Designing a nanobody against the XisI protein

Our target is the XisI protein from the Terrabacteria group, or possibly one domain of it: MDSLTNQYRQIIKKILEEYGDFLGNDEQVKVELVLDEKNDRYLLVETGWKNGYRIYGSLLHLDLIDGKVWIQHDGTEEGIANDLVAAGIPKGHIILGFKAPDVRKYTEFAVF

We start from this nanobody, numbered sequentially along its chain: QLQLVESGGGLVQAGGSLRLSCTASGRTFSMGWFRQGPGKEREFVALIRWGLGLTYYADSVKGRFTISRDNAKNTLYLQMNSLKSEDTAVYYCAARNTVYKDRPDQTYWGKGTRVTVSS

Here is the predicted structure of the unmutated complex.
């Protein structure tokens, strides 16, 4: 149980780090990784100021709850769920949290 | 405009090996290989993400082909081992450099490199 959960933590961190590394540094807008292993809350957030405009938002927000990965927000083109599956997390352990509960049953992923 | 240049194709005996390369003119988030055999539609072979080595393989090549990349050189590789006649195809390098879903998705393609596997 803890071993599998720790494997999922490492997978989530690796994926978010990959996105952060690709997006890189911008002196006006920073990519911030929030890797809270104590509470199992994982975010990639952009924050800054560009041309007088506030830039703030999450690209990715994943929770690890009771051994399953909840995708609370996914702003990526190719979809973070595919990355989780490719990294070895079974579809039955992934929840599309950004979809209403009654819609999830029509996906290949878990309802809860 | 992102440009992709493949190399490394050629004639090889069944059971042999080849290594394909693809150099991109800029950074890419995902890079991969597709192939088109005689009289067939273009099919997925393998894909690799930026940095940490998340890889995706078609079932037909898993265990025989290895995809890798050198991000400093913007170069993608495909190591093809245990080649079969069914692997004969034109191999195309493909890439996408957008992460965000709210922008139109464009796949960039190379011109292809021919691989012929003789029995």
């Amino acid at each position: 149980m803890d071993s599998l959960t720790n494997q999922y933590r490492q997978i989530i961190k690796k994926i978010l780090e990959e996105y952060g590394d690709f997006l890189g540094n911008d002196e006006q807008v920073k990519v911030e990784l929030v890797l809270d292993e104590k509470n199992d809350r994982y975010l990639l957030v952009e924050t800054g100021w560009k041309n007088g405009y506030r830039i703030y938002g999450s690209l990715l927000h994943l929770d690890l709850i009771d051994g399953k990965v909840w995708i609370q927000h996914d702003g990526t083109e190719e979809g973070i769920a595919n990355d989780l599956v490719a990294a070895g997390i079974p579809k039955g352990h992934i929840i599309l949290g950004f979809k209403a509960p009654d819609v999830r049953k029509y996906t290949e992923f878990a309802v809860f | 405009q992102l440009q992709l240049v493949e190399s490394g194709g050629g004639l090889v005996q069944a059971g042999g090996s080849l290594r394909l390369s693809c150099t991109a003119s800029g950074r890419t988030f995902s890079m991969g290989w597709f192939r088109q055999g005689p009289g067939k539609e273009r099919e997925f072979v393998a894909l690799i993400r930026w940095g940490l080595g998340l890889t995706y393989y078609a079932d037909s090549v898993k265990g025989r082909f290895t995809i890798s990349r050198d991000n400093a050189k913007n170069t993608l590789y495909l190591q093809m081992n245990s080649l079969k006649s069914e692997d004969t195809a034109v191999y195309y390098c493909a890439a996408r450099n957008t992460v965000y879903k709210d922008r139109p998705d464009q796949t960039y393609w190379g011109k292809g490199t021919r691989v012929t596997v003789s029995s």

The site includes two helical stretches of the target, one carrying Glu18, Tyr19, Phe22 and Leu23, the other Asp83, Ala86 and Ala87. A loop from Asp74 to Glu78 and the strand residues Glu46 and Leu59 also contribute, giving an acidic surface with hydrophobic patches.

All structures and mutation effects here come from prediction, and none is measured. We build each design from the best one so far, the parent, and compare the two.

1. We begin with T28I and G51S. Our calculations indicate that the pair favors complex formation, and this design becomes the parent. Binder Ser51 rests against target Glu18, which glycine only grazed, while position 28 still just brushes target Phe22. Packing elsewhere is both gained and lost, so we cannot credit either mutation alone.

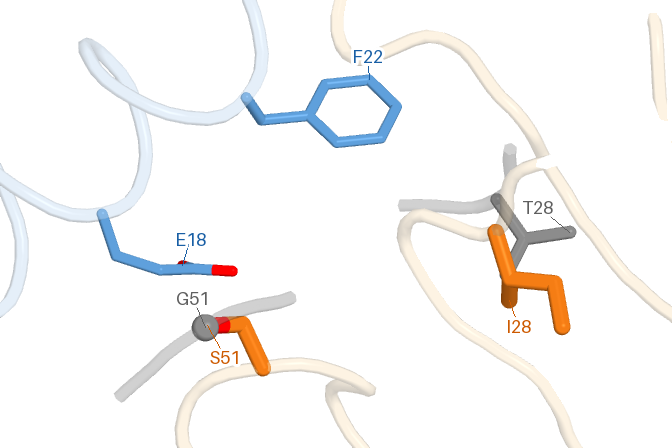
T28I and G51S, with old side chains in gray, new ones in orange, and target Glu18 and Phe22 in blue. Each close-up shows one of several predicted models, with close polar atoms joined by dashes; the discussion ignores those that don't recur across predictions.

2. The predicted verdict on L54V is reduced binding. Leucine lies across target Asp83, Ala86 and Ala87, whereas valine hardly reaches Ala86. Both are hydrophobic, so the likely problem is length.

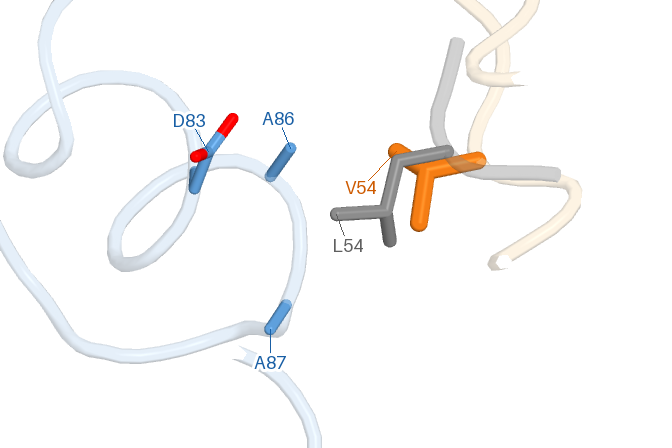
L54V with target Asp83, Ala86 and Ala87.

3. With F29N and R96N, predicted binding goes down sharply. In the parent, Phe29 sits against target Tyr19, Phe22 and Glu78, and the binder's Arg96 forms a salt bridge with that same glutamate. Asparagine offers neither a ring nor a charge, but with no reliable model of the complex we cannot separate the two losses.

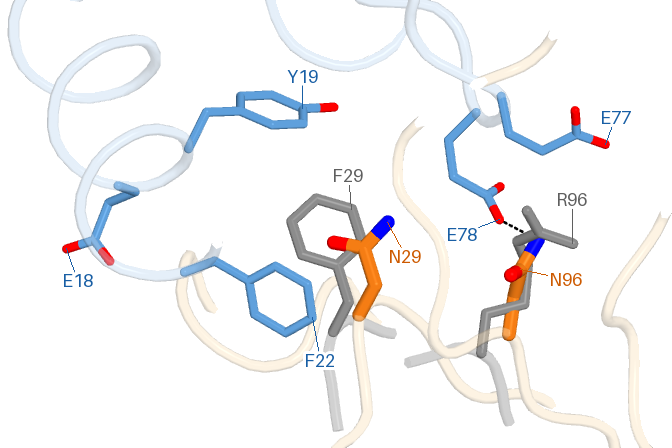
F29N and R96N with target Glu18, Tyr19, Phe22, Glu77 and Glu78.

4. Next come R49V and T55F, which we calculate to strongly disfavor complex formation. The parent's Arg49 pairs with target Glu18 and Asp83, while its Thr55 scarcely meets the target. The design cannot be placed with confidence. Lost charge is a plausible cause, though the added phenylalanine may contribute.

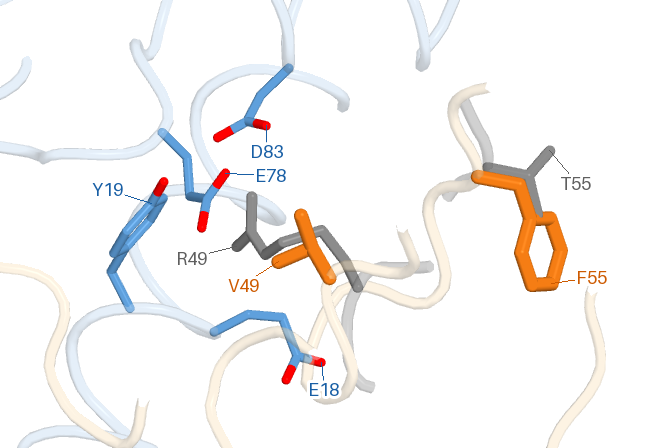
R49V and T55F with target Glu18, Tyr19, Glu78 and Asp83.

5. The computed verdict on R49H with K101H is greatly reduced binding, and no dependable structure emerges. Besides the salt-bridging arginine, the binder gives up Lys101, which follows the target loop and hydrogen-bonds to the backbone of its Asp74. Histidine, shorter and mostly neutral, probably substitutes poorly on this acidic surface.

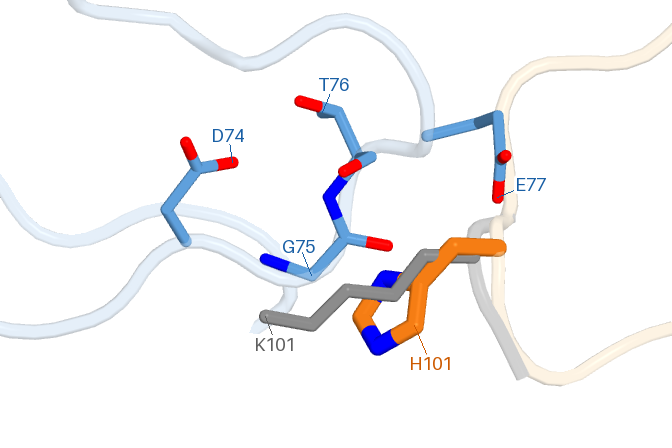
K101H with target Asp74, Gly75, Thr76 and Glu77.

6. What happens with L52V? Predicted binding stays about where it is, and we keep the parent. Leucine contacts target Ile15 and Glu18; valine contacts target Lys14 and Glu18. Other binder residues gain or lose packing, and the exchanges seem to balance.

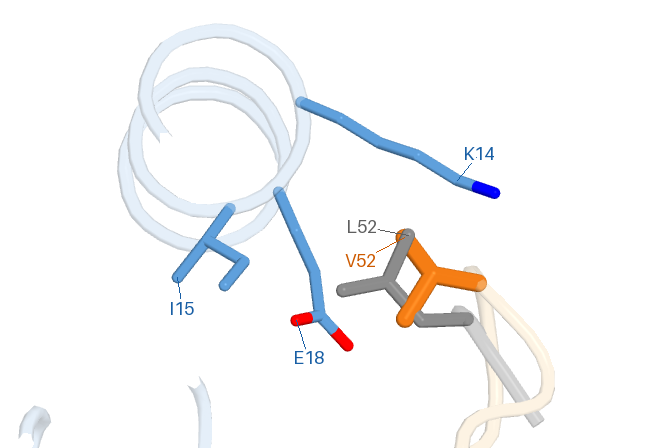
L52V with target Lys14, Ile15 and Glu18.

7. Our calculations find K101R roughly neutral toward complex formation. Arginine preserves the positive charge and lysine's contacts along the target loop. It adds a hydrogen bond to the backbone of target Thr76, but to no evident benefit, so lysine stays.

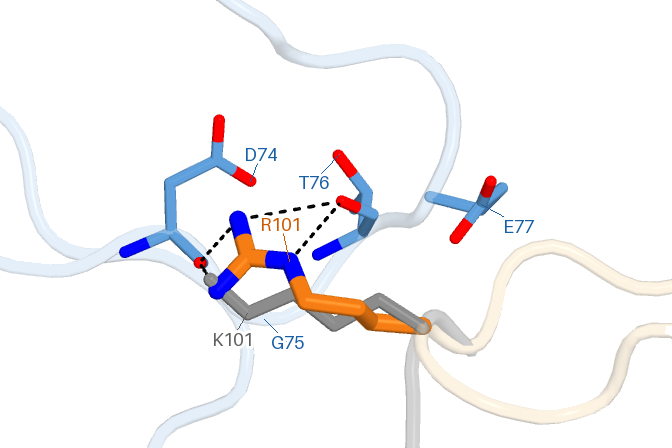
K101R with target Asp74, Gly75, Thr76 and Glu77.

8. For Y100G, the modelled verdict is reduced binding. Tyrosine nestles against target Leu23 and Leu59 and hydrogen-bonds to target Glu46, a natural match for a ring with a polar tip. Glycine loses all of this and merely skims target Gly75 and Glu77.

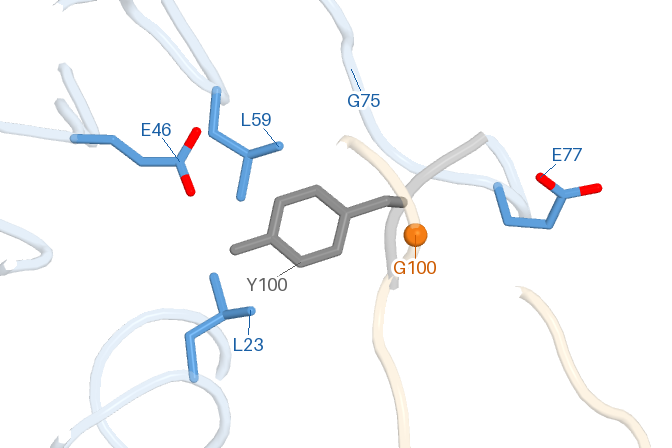
Y100G with target Leu23, Glu46, Leu59, Gly75 and Glu77.

9. With F29M and Y100V, expected binding falls steeply, leaving no trustworthy arrangement to inspect. Both replacements are hydrophobic, but the binder loses the rings that meet target Tyr19, Phe22 and Leu23, along with the hydroxyl suited to target Glu46. Hydrophobicity alone appears insufficient at one or both positions.

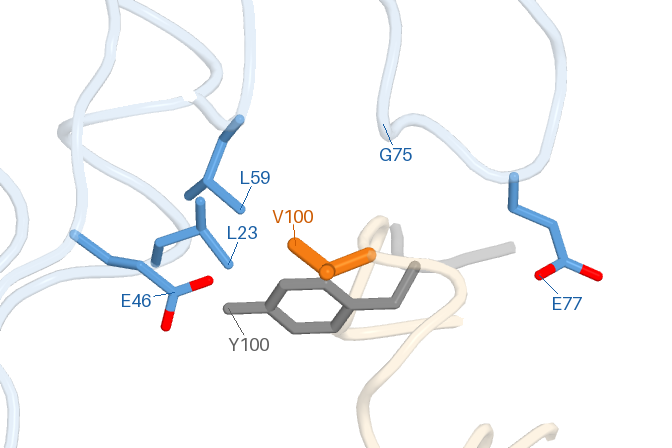
Y100V with target Leu23, Glu46, Leu59, Gly75 and Glu77.

10. R49F and V99M together strongly disfavor the complex in our calculations, and its geometry is uncertain. Phenylalanine cannot form the arginine's salt bridges. Binder Val99 fits against target Tyr19, Phe22 and Leu23, where a longer methionine might be crowded, but this design does not test that separately.

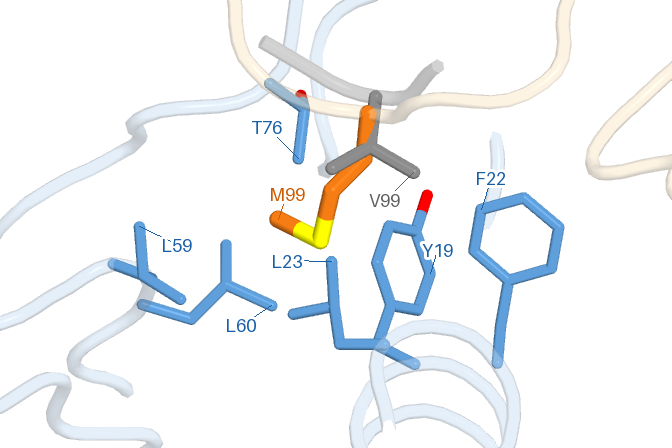
V99M with target Tyr19, Phe22, Leu23, Leu59, Leu60 and Thr76.

11. The verdict on S30A with Y100S is much weaker predicted binding. Alanine lacks the hydroxyl of binder Ser30, which hydrogen-bonds to target Glu78, and serine at position 100 is probably too short to replace tyrosine. Without a credible bound structure, either loss could be responsible.

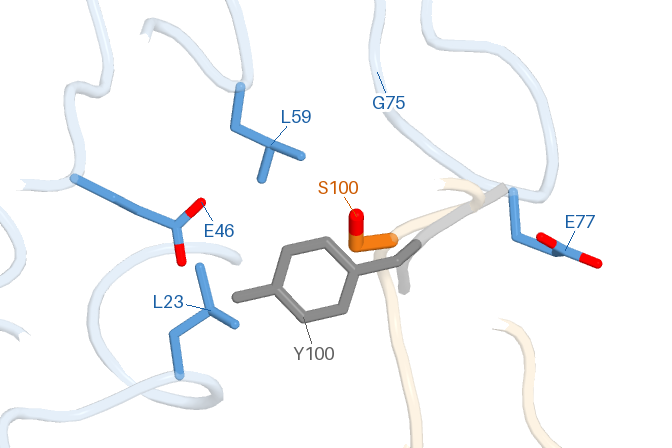
Y100S with target Leu23, Glu46, Leu59, Gly75 and Glu77.

12. With T98S and R103S, predicted binding goes up, and both join T28I and G51S in the parent. Before and after, position 98 only grazes target Phe22 and position 103 has no consistent partner. Elsewhere, target Glu18 gains packing from binder Arg49 and a backbone hydrogen bond from binder Leu52, while binder Lys101 loses its packing against target Glu77. The effect may be indirect; contacts at the mutated positions do not explain it.

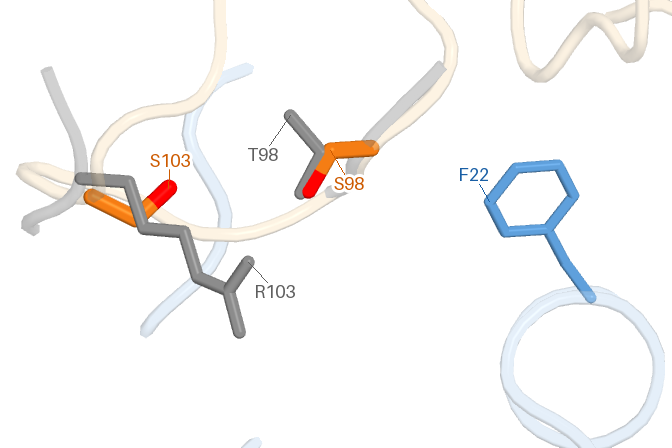
T98S and R103S with target Phe22.

13. We calculate that I28S with R49F strongly disfavors complex formation. The parent's Arg49 now forms salt bridges to target Glu18, Glu78 and Asp83. Phenylalanine simply leans on that Glu78, which also loses its hydrogen bond from binder Ser30. Position 28 remains marginal to the interface, so the arginine is the likelier explanation, though it is not isolated here.

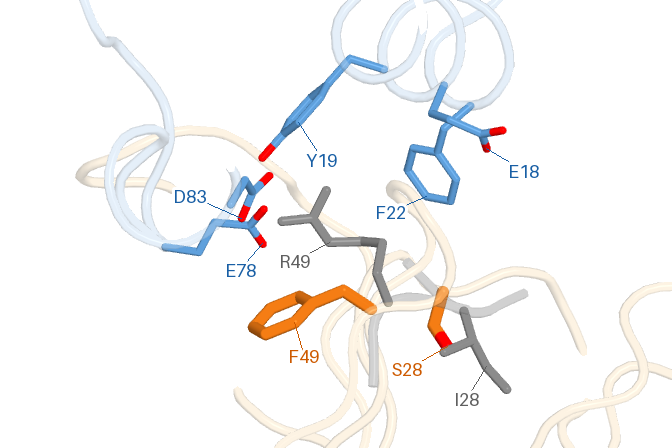
I28S and R49F with target Glu18, Tyr19, Phe22, Glu78 and Asp83.

14. The computed verdict on F29T is greatly reduced binding, with no convincing placement on the target. The parent's ring spans target Glu18, Tyr19, Phe22 and Glu78, a surface that small, polar threonine presumably cannot cover. This time we can assign the loss to binder position 29 alone.

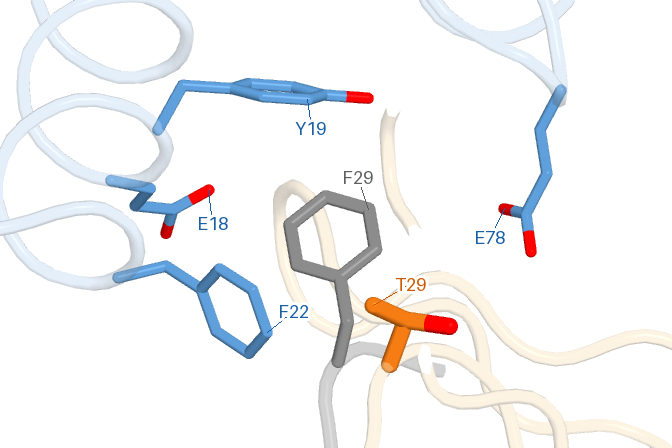
F29T with target Glu18, Tyr19, Phe22 and Glu78.

15. What happens with S51H? Modelled binding goes down. Histidine still touches target Glu18, but that glutamate loses its salt bridge and packing with binder Arg49 and its backbone hydrogen bond from binder Leu52. The extra bulk seems to disturb its neighbors.

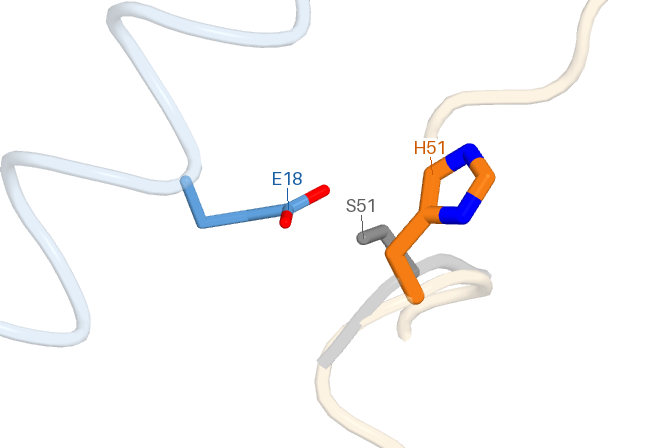
S51H with target Glu18.

16. Our calculations indicate that R49G strongly disfavors the complex, and they yield no reliable structure. Glycine removes the side chain that links target Glu18, Glu78 and Asp83. This single mutation supports our reading of the paired ones: the acidic cluster appears to need a long, positively charged partner.

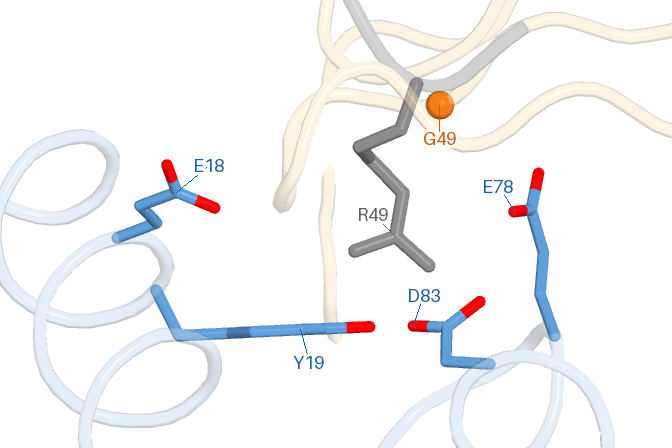
R49G with target Glu18, Tyr19, Glu78 and Asp83.

17. For L47D with L52T, the predicted verdict is much weaker binding, and the bound arrangement is unresolved. Aspartate would put a negative charge near target Glu78, which binder Leu47 only brushes. Threonine replaces a leucine that lies along target Lys14, Ile15 and Glu18. Repulsion, lost packing or both could be at work.

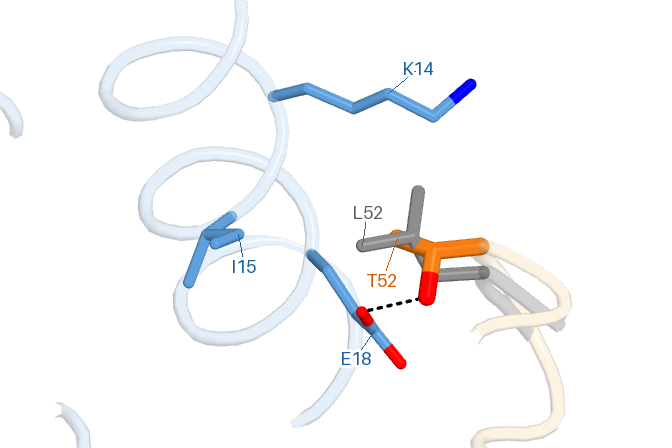
L52T with target Lys14, Ile15 and Glu18.

18. With S51G, predicted binding goes up, and we keep the mutation. Serine's packing against target Glu18 gives way to a hydrogen bond from the glycine backbone. Because this restores the starting residue, the gain in design 1 may have come from T28I, or serine's value may depend on the surrounding sequence.

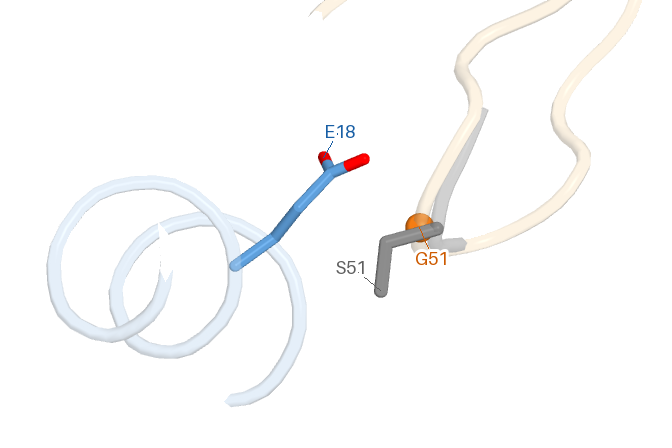
S51G with target Glu18.

The best design is number 18, which carries T28I, T98S and R103S relative to the start: QLQLVESGGGLVQAGGSLRLSCTASGRIFSMGWFRQGPGKEREFVALIRWGLGLTYYADSVKGRFTISRDNAKNTLYLQMNSLKSEDTAVYYCAARNSVYKDSPDQTYWGKGTRVTVSS

Its predicted binding is far better than that of the starting nanobody, although the modelled interface is only moderately confident.

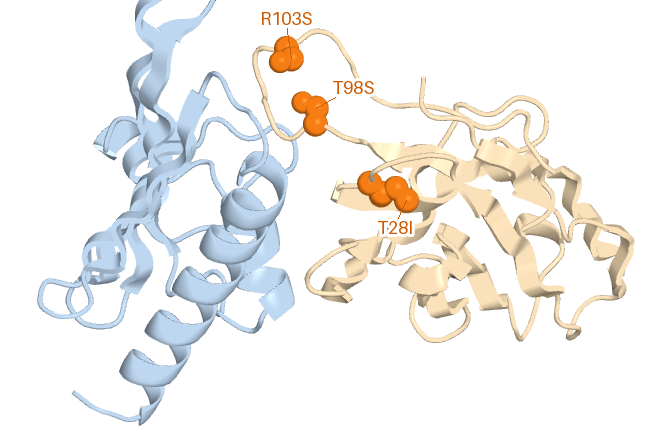
The final complex, with the target in pale blue, the binder in pale orange, and the side chains changed by T28I, T98S and R103S as orange spheres.

So what does this target want? The predictions most clearly favor binder Arg49 among the target's Glu18, Glu78 and Asp83, and binder Phe29 against the target's Tyr19 and Phe22. They also favor tyrosine at binder position 100 for packing and hydrogen bonding, leucine's reach at 54, and a very small residue, preferably glycine, at 51. Position 101 accepts lysine or arginine, and 52 leucine or valine. Binder Ser30, Arg96 and Val99 hold the target's acidic loop, but were changed only in pairs, so their individual importance is less certain.

The predictions argue against removing positive charge from the interface, shrinking its aromatic side chains, or adding bulk at binder position 51. They favor keeping that core and varying its edges, where Ile28, Ser98 and Ser103 together help for reasons the direct contacts leave open.